The target was a transposase IS200-like domain-containing protein from Bacteroidota.

Target sequence: MEKKEFYKHNLPHFQQPGQAYFITWSLKDAVPKKALIRYTRKLELLKSQIAGAANSDSPDFKKRGSETAPPKKERGSETAPPELQKLKMEYYTLRKKYIKAYDDLLDADRNPHINLSKPEHTKAIIETLKFWDGVKLENYAFCVMSNHVHWVFSVFEKDKNGEPVYLQDILYSVKRFSASRINVLENRKGELWQKESFDTTIRDEKHLVSTIEYTLNNPVSAGIVKEWKDWPGSWGAANSDSPD

Starting minibinder: MIKRQNVADFKNKDDLISLLRELIMAAGKPGGRLLRAIASNDDDSSLDDAFAQLSKYSKEDLRGFAEDLQEYLRQR

Backbone model:
Amino acid sequence: MEKKEFYKHNLPHFQQPGQAYFITWSLKDAVPKKALIRYTRKLELLKSQIAGAANSDSPDFKKRGSETAPPKKERGSETAPPELQKLKMEYYTLRKKYIKAYDDLLDADRNPHINLSKPEHTKAIIETLKFWDGVKLENYAFCVMSNHVHWVFSVFEKDKNGEPVYLQDILYSVKRFSASRINVLENRKGELWQKESFDTTIRDEKHLVSTIEYTLNNPVSAGIVKEWKDWPGSWGAANSDSPD
Amino acid sequence: MIKRQNVADFKNKDDLISLLRELIMAAGKPGGRLLRAIASNDDDSSLDDAFAQLSKYSKEDLRGFAEDLQEYLRQR
Repeated sequence: MEKKEFYKHNLPHFQQPGQAYFITWSLKDAVPKKALIRYTRKLELLKSQIAGAANSDSPDFKKRGSETAPPKKERGSETAPPELQKLKMEYYTLRKKYIKAYDDLLDADRNPHINLSKPEHTKAIIETLKFWDGVKLENYAFCVMSNHVHWVFSVFEKDKNGEPVYLQDILYSVKRFSASRINVLENRKGELWQKESFDTTIRDEKHLVSTIEYTLNNPVSAGIVKEWKDWPGSWGAANSDSPD
Repeated sequence: MIKRQNVADFKNKDDLISLLRELIMAAGKPGGRLLRAIASNDDDSSLDDAFAQLSKYSKEDLRGFAEDLQEYLRQR
């Protein structure tokens, strides 16, 4: 059994001011449409149940002249609504299960119509993931598979001009850039990427560490290499000496 | 040309490629990496050969590259 130490050095420092994300996106049509609909339907049902529980569990004090309402501190009532917490835990558990099942379907696609593992395709993707590094984001890890990308990074709260940095602008830039290049390489036009992605906010340092491990070892889990360092599409901040 | 320009005002591909050449050179090493990522050149290719490859992109693609480079130069 190999050691699960990803780095001989300290893991990347988890910085609380910016949001850290785990993003997965894939080629258009890389997952059977039936499976995509199934995952979407079940997750949307749970999101609806969570939204319904939050509404019924949170009476509107403003509607009732909230100054006459009892104080929110009722005898040290630190008990959050346990039913809402259970629903949220079910959502995260199911989402994790479906992300893994989604990855397994992606890995089973042995002959994608476009192979992102071609050196020029991988290079185009990696360069766009690095483009904003140190400017709008900090990279922790990424992995380019033959038909999908995993990306772990944190977004700066503000840029050097004091303007907010938005995740959606970063994703638009990265997807547009890589699609433009790969379409030229493949002599094609049209949408390259599936519009939907799995976007997960990193909750804490333990979650970050496990997500980096998952991302780096994707090609090991797929049976392509024995160690993630042998995969040209994988990169982790702790294994790269600082560029300076 | 470090100043931000409205890329949508560029109507033809030759002007967009000229703009991209200026932006890539202004961005230094990150600009050079971007050029190598979007051009099919080997290590022995000239810069002029790399920029000639940009004609393979649509105007919309070239505008996208220019917008990203302009935003990069605004930041650092």

Every structure and binding outcome described here was predicted by computer, not measured.

## Trial 1: Four positions

The binder received tyrosine in place of Arg36, phenylalanine in place of Tyr57, methionine in place of Leu69 and lysine in place of Glu71. On the target, Arg36 had grazed Lys123, Tyr57 had rested on Ser180, Arg181 and Val184, Leu69 had touched Phe131, and Glu71 had paired with Lys136.

The model rated binding far less likely and found no reliable placement. Lys71 may have repelled target Lys136, but no mutation was isolated.

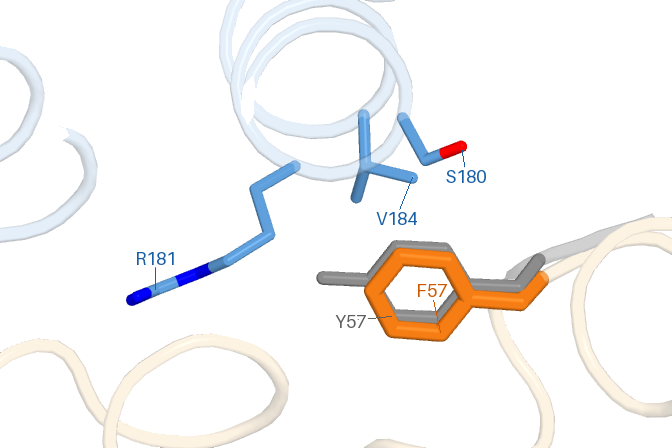
Phenylalanine in place of Tyr57 near Ser180, Arg181 and Val184, with the old side chain gray, the new one orange and target residues blue. The close-ups each come from a single predicted structure, whose polar contacts are dashed; the text goes by what most predictions agree on, which may be fewer bonds.

## Trial 2: Position 75

Asparagine went in place of binder Gln75, which had touched target Val135 and hydrogen-bonded to Asp159 and the Lys160 backbone.

Predicted binding was about unchanged. The shorter amide still touched Val135 and Asp159 but lost the hydrogen bonds, suggesting they were dispensable. The parent was kept.

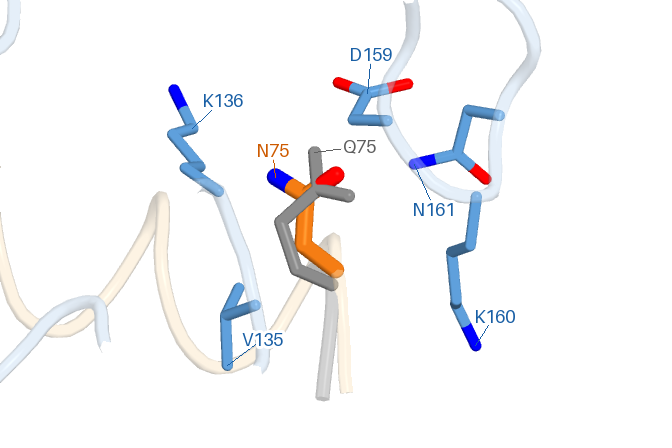
Asparagine in place of Gln75, near target Val135, Asp159 and Lys160.

## Trial 3: Position 75 again

Lysine was tried in place of the same Gln75, beside target Val135, Asp159 and Lys160.

This variant was far less likely to bind, by the model, and had no dependable pose. Despite the nearby Asp159, target Lys136 and Lys160 may have disfavored a positive charge.

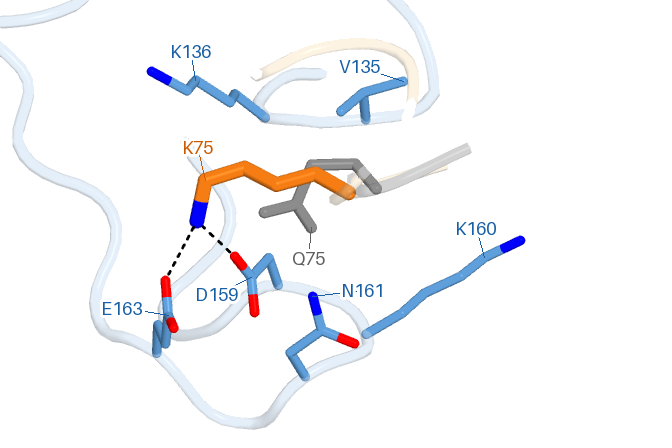
Lysine in place of Gln75, near target Lys136, Asp159 and Lys160.

## Trial 4: Position 69

The mutation was glutamine in place of Leu69, which had lain against target Phe131 from the binder's fourth helix.

The model judged it more likely to bind, and it became the parent. Gln69 only brushed Phe131, while binder Arg33 settled against that ring and hydrogen-bonded to the backbone of target Lys130 and Phe131. This rearrangement may have outweighed losses elsewhere, including binder Glu67's salt bridge to target Arg176.

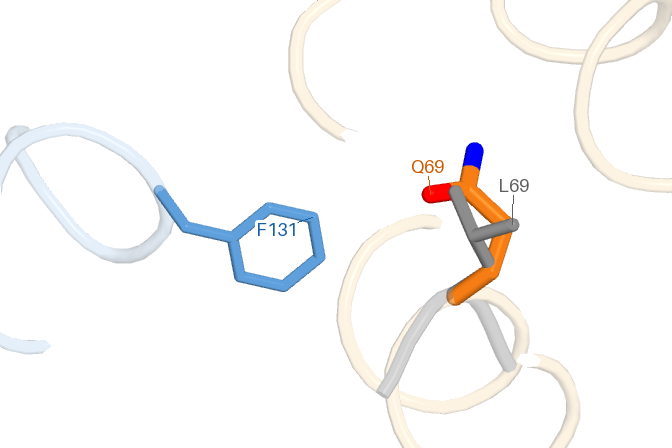
Glutamine in place of Leu69, beside target Phe131.

## Trial 5: A loop and the C-terminal end

The binder took glutamate in place of Asn41, leucine in place of Glu71, and isoleucine in place of both Tyr72 and Arg76. In order, these had contacted the target at Lys123 (lightly), Trp132 and Lys136, Phe131 and Val135, and the Lys160 backbone.

Binding became far less likely, by the model, with no credible pose. Losing Tyr72's broad ring was one possible cause among several.

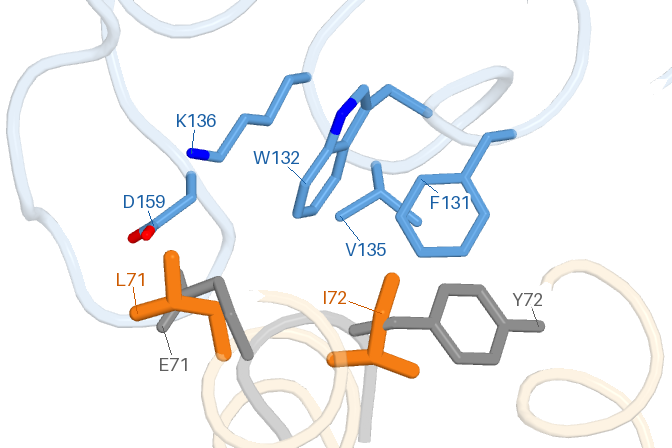
Isoleucine in place of Tyr72 and leucine in place of Glu71, near target Phe131, Trp132 and Lys136.

## Trial 6: Helices 2 and 4

Methionine went in place of binder Arg33, tyrosine in place of Leu34, histidine in place of Arg36 and arginine in place of Gly64. On the target, Arg33 had held the backbone around Phe131, Leu34 had touched Phe131 and Phe177, Arg36 had paired with Glu127, and Gly64's backbone had bonded to Arg176.

The model found this combination far less likely to bind and could not place it reliably. Arg64 might have crowded and repelled target Arg176, though the cause remained open.

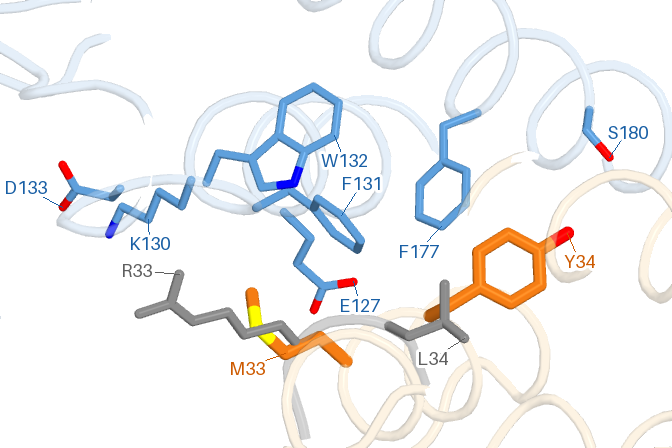
Methionine in place of Arg33 and tyrosine in place of Leu34, near target Phe131 and Phe177.

## Trial 7: From helix 3 to helix 4

The binder mutations were leucine in place of Gln53, phenylalanine in place of Tyr57, aspartate in place of Glu71 and serine in place of Arg74. Gln53 had grazed target Arg181, Tyr57 had covered Ser180, Arg181 and Val184, and Glu71 and Arg74 had formed salt bridges with Lys136 and Asp159, respectively.

The predicted likelihood of binding fell. Leu53 made only light contact, Phe57 kept its packing and Asp71 kept the salt bridge. Ser74 hydrogen-bonded to target Asn161, but the lost pairing with Asp159 may have contributed to the decline.

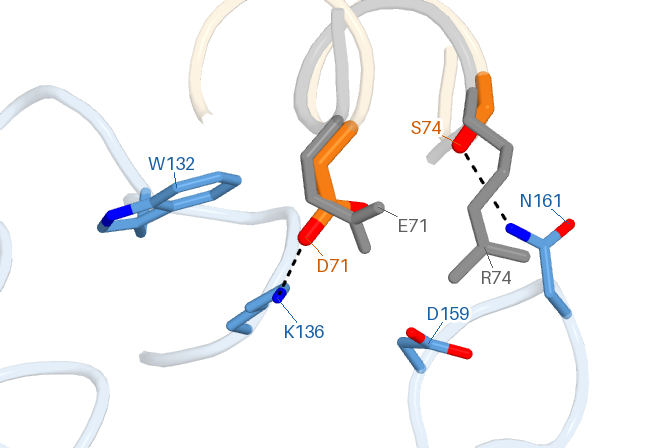
Aspartate in place of Glu71 and serine in place of Arg74, near target Lys136, Asp159 and Asn161.

## Trial 8: Positions 4, 30, 34 and 69

The binder received aspartate in place of Arg4, arginine in place of Pro30, tyrosine in place of Leu34 and leucine in place of Gln69. The first two had lacked stable target contacts, Leu34 had touched target Phe131 and Phe177, and Gln69 had skimmed Phe131.

By the model, this design was more likely to bind, and it became the parent. Arg30 lay against target Phe131 and hydrogen-bonded to its backbone and that of Asp133, while binder Arg33 shifted to pair with target Glu127. Tyr34 met both phenylalanines, Leu69 restored its packing, and Asp4 made no lasting contact. Fuller coverage of the aromatic patch plausibly helped, but no single mutation could be credited.

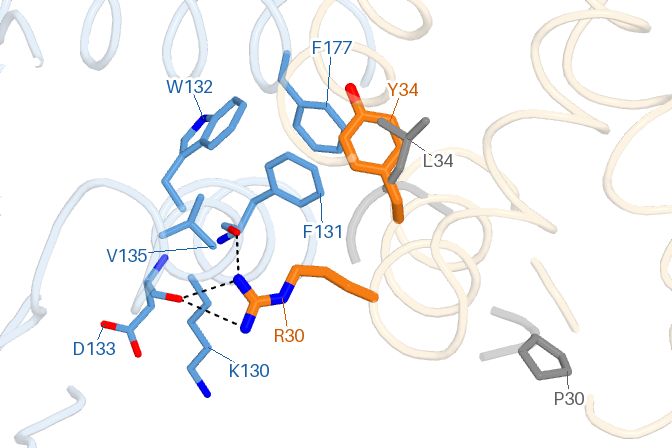
Tyrosine in place of Leu34 and arginine in place of Pro30, near target Phe131, Asp133 and Phe177.

## Trial 9: Position 37

Glutamine went in place of binder Ala37, which had nestled against target Glu127 and Phe177, its backbone bonded to Arg181.

The mutation made binding less likely, by the model. Gln37 kept the backbone bond and Glu127 contact but left Phe177 for Lys123. The site probably lacked room for a longer, polar side chain.

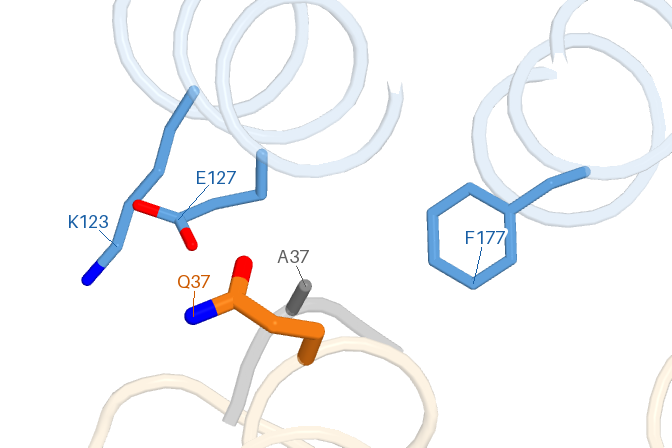
Glutamine in place of Ala37, near target Lys123, Glu127 and Phe177.

## Trial 10: Positions 30, 40, 64 and 75

The binder took phenylalanine in place of Arg30, asparagine in place of Ser40, aspartate in place of Gly64 and glutamate in place of Gln75. These had hydrogen-bonded, respectively, to the target at Phe131 and Asp133, Arg181, Arg176, and Asp159 and Lys160.

The model considered binding far less likely. The binder moved to a different site, with Phe30 against target Pro32 and Leu105, Asn40 at target Arg38 and Asp64 paired with target Lys34. The mutations had apparently disrupted the original fit.

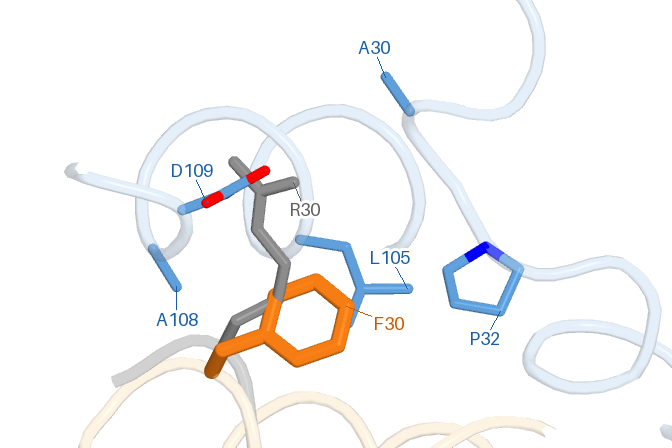
Phenylalanine in place of Arg30 near target Pro32 and Leu105, with the old binder laid onto the new pose.

## Trial 11: Another residue at 69

Isoleucine was put in place of binder Leu69, a neighbor of target Phe131.

Binding was about as likely as before, by the model. Ile69 kept the contact, so this position seemed tolerant of altered branching. The parent stayed.

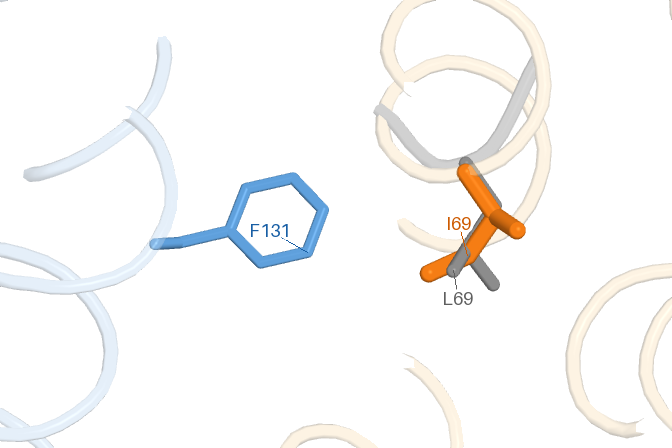
Isoleucine in place of Leu69, beside target Phe131.

## Trial 12: Position 65

Leucine went in place of binder Phe65, which had pressed against target Phe177 and Ser180.

The design came out less likely to bind in the model. Leu65 reached only Phe177, and binder Tyr57 lost a hydrogen bond to target Arg181. The larger ring probably filled this space better.

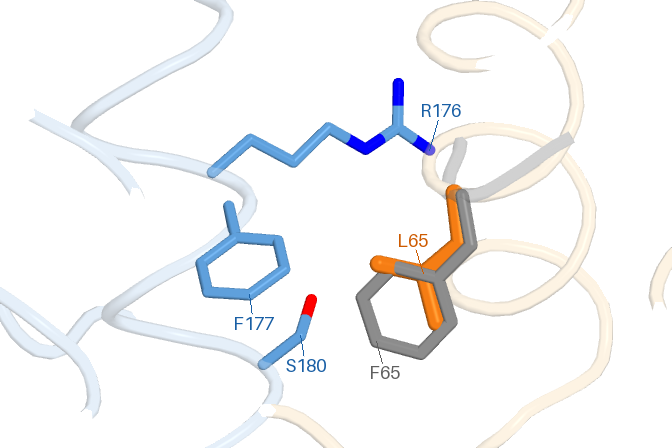
Leucine in place of Phe65, near target Phe177 and Ser180.

## Trial 13: Position 30

Alanine was tried in place of binder Arg30, which had covered target Phe131 and bonded to the nearby backbone.

The model saw little difference, and the parent was retained. Ala30 lost the hydrogen bonds and scarcely reached Phe131. Arg30's contacts therefore seemed unlikely to explain the gain in trial 8.

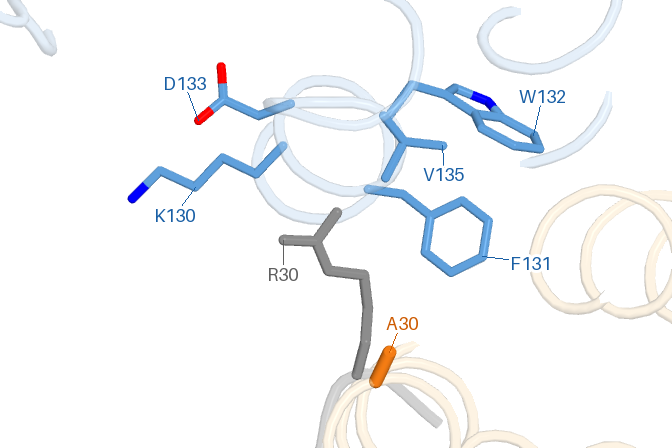
Alanine in place of Arg30, near target Phe131 and Asp133.

## Trial 14: Position 71

Tyrosine went in place of binder Glu71, which had touched target Trp132 and paired with Lys136 while sitting near the like-charged Asp159.

The predicted chance of binding held about level, so the parent stood. Tyr71 spread over target Trp132, Val135 and Lys136 and hydrogen-bonded to Asp159, perhaps offsetting the lost salt bridge.

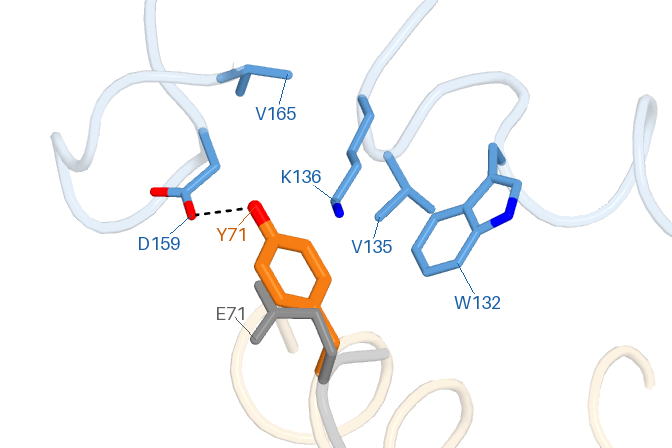
Tyrosine in place of Glu71, near target Trp132, Val135, Lys136 and Asp159.

## Trial 15: Positions 33, 36, 65 and 72

The binder received tryptophan in place of Arg33, glutamine in place of Arg36, methionine in place of Phe65 and leucine in place of Tyr72. On the target, Arg33 had paired with Glu127 and Asp244, Arg36's backbone had bonded to Lys123, Phe65 had met Phe177 and Ser180, and Tyr72 had covered Phe131 and Val135.

This variant was far less likely to bind, by the model. Trp33 and Gln36 made no stable contacts and Met65 only grazed Ser180, although Leu72 kept its partners. Lost salt bridges and thinner packing probably combined.

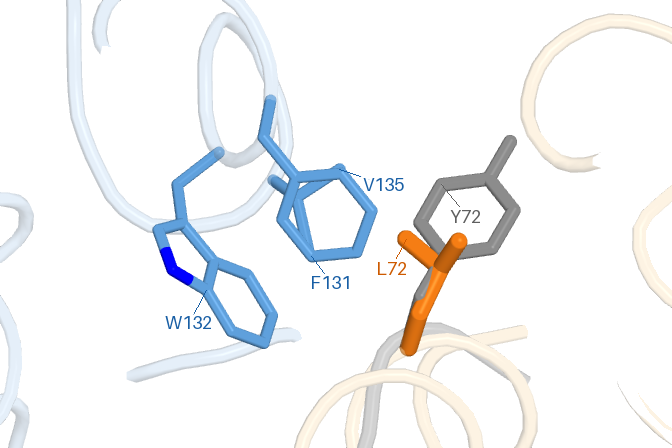
Leucine in place of Tyr72, near target Phe131, Trp132 and Val135.

## The best design and what the target wants

The best design came from trial 8. It differed from the start by Asp4, Arg30 and Tyr34 and was far more likely to bind, by the model.

Final sequence: MIKDQNVADFKNKDDLISLLRELIMAAGKRGGRYLRAIASNDDDSSLDDAFAQLSKYSKEDLRGFAEDLQEYLRQR

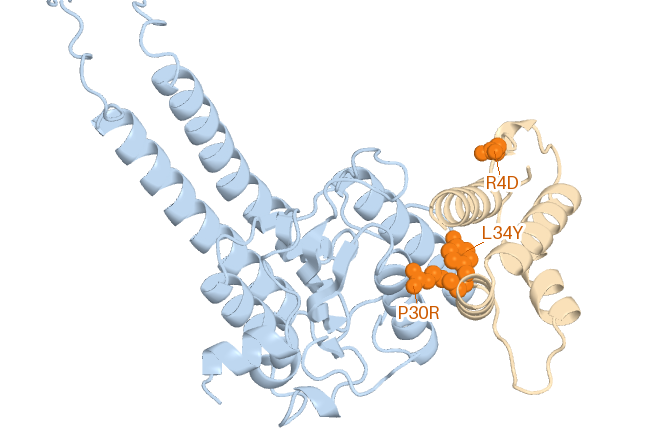
The final complex, with the target pale blue, the binder pale orange and side chains that differ from the start as orange spheres.

The predictions favored covering target Phe131 and Phe177 with binder helices 2 and 4. Single mutations supported a small residue at binder position 37 and an aromatic ring at 65. Tyr34, Ile38 and Tyr72 completed this packing, and Tyr57 covered target Arg181 and Val184, though none was tested alone. Around them, binder Arg33 paired with target Glu127, and binder Asp68 with target Arg176.

Other binder positions were more forgiving: arginine or alanine at 30, leucine, isoleucine or (in an earlier parent) glutamine at 69, glutamate or tyrosine at 71, and a neutral amide at 75. The predictions argued against glutamine at 37, leucine at 65 and lysine at 75. Replacing Arg33, Gly64 or Tyr72 also looked risky, although that evidence came only from combined mutations.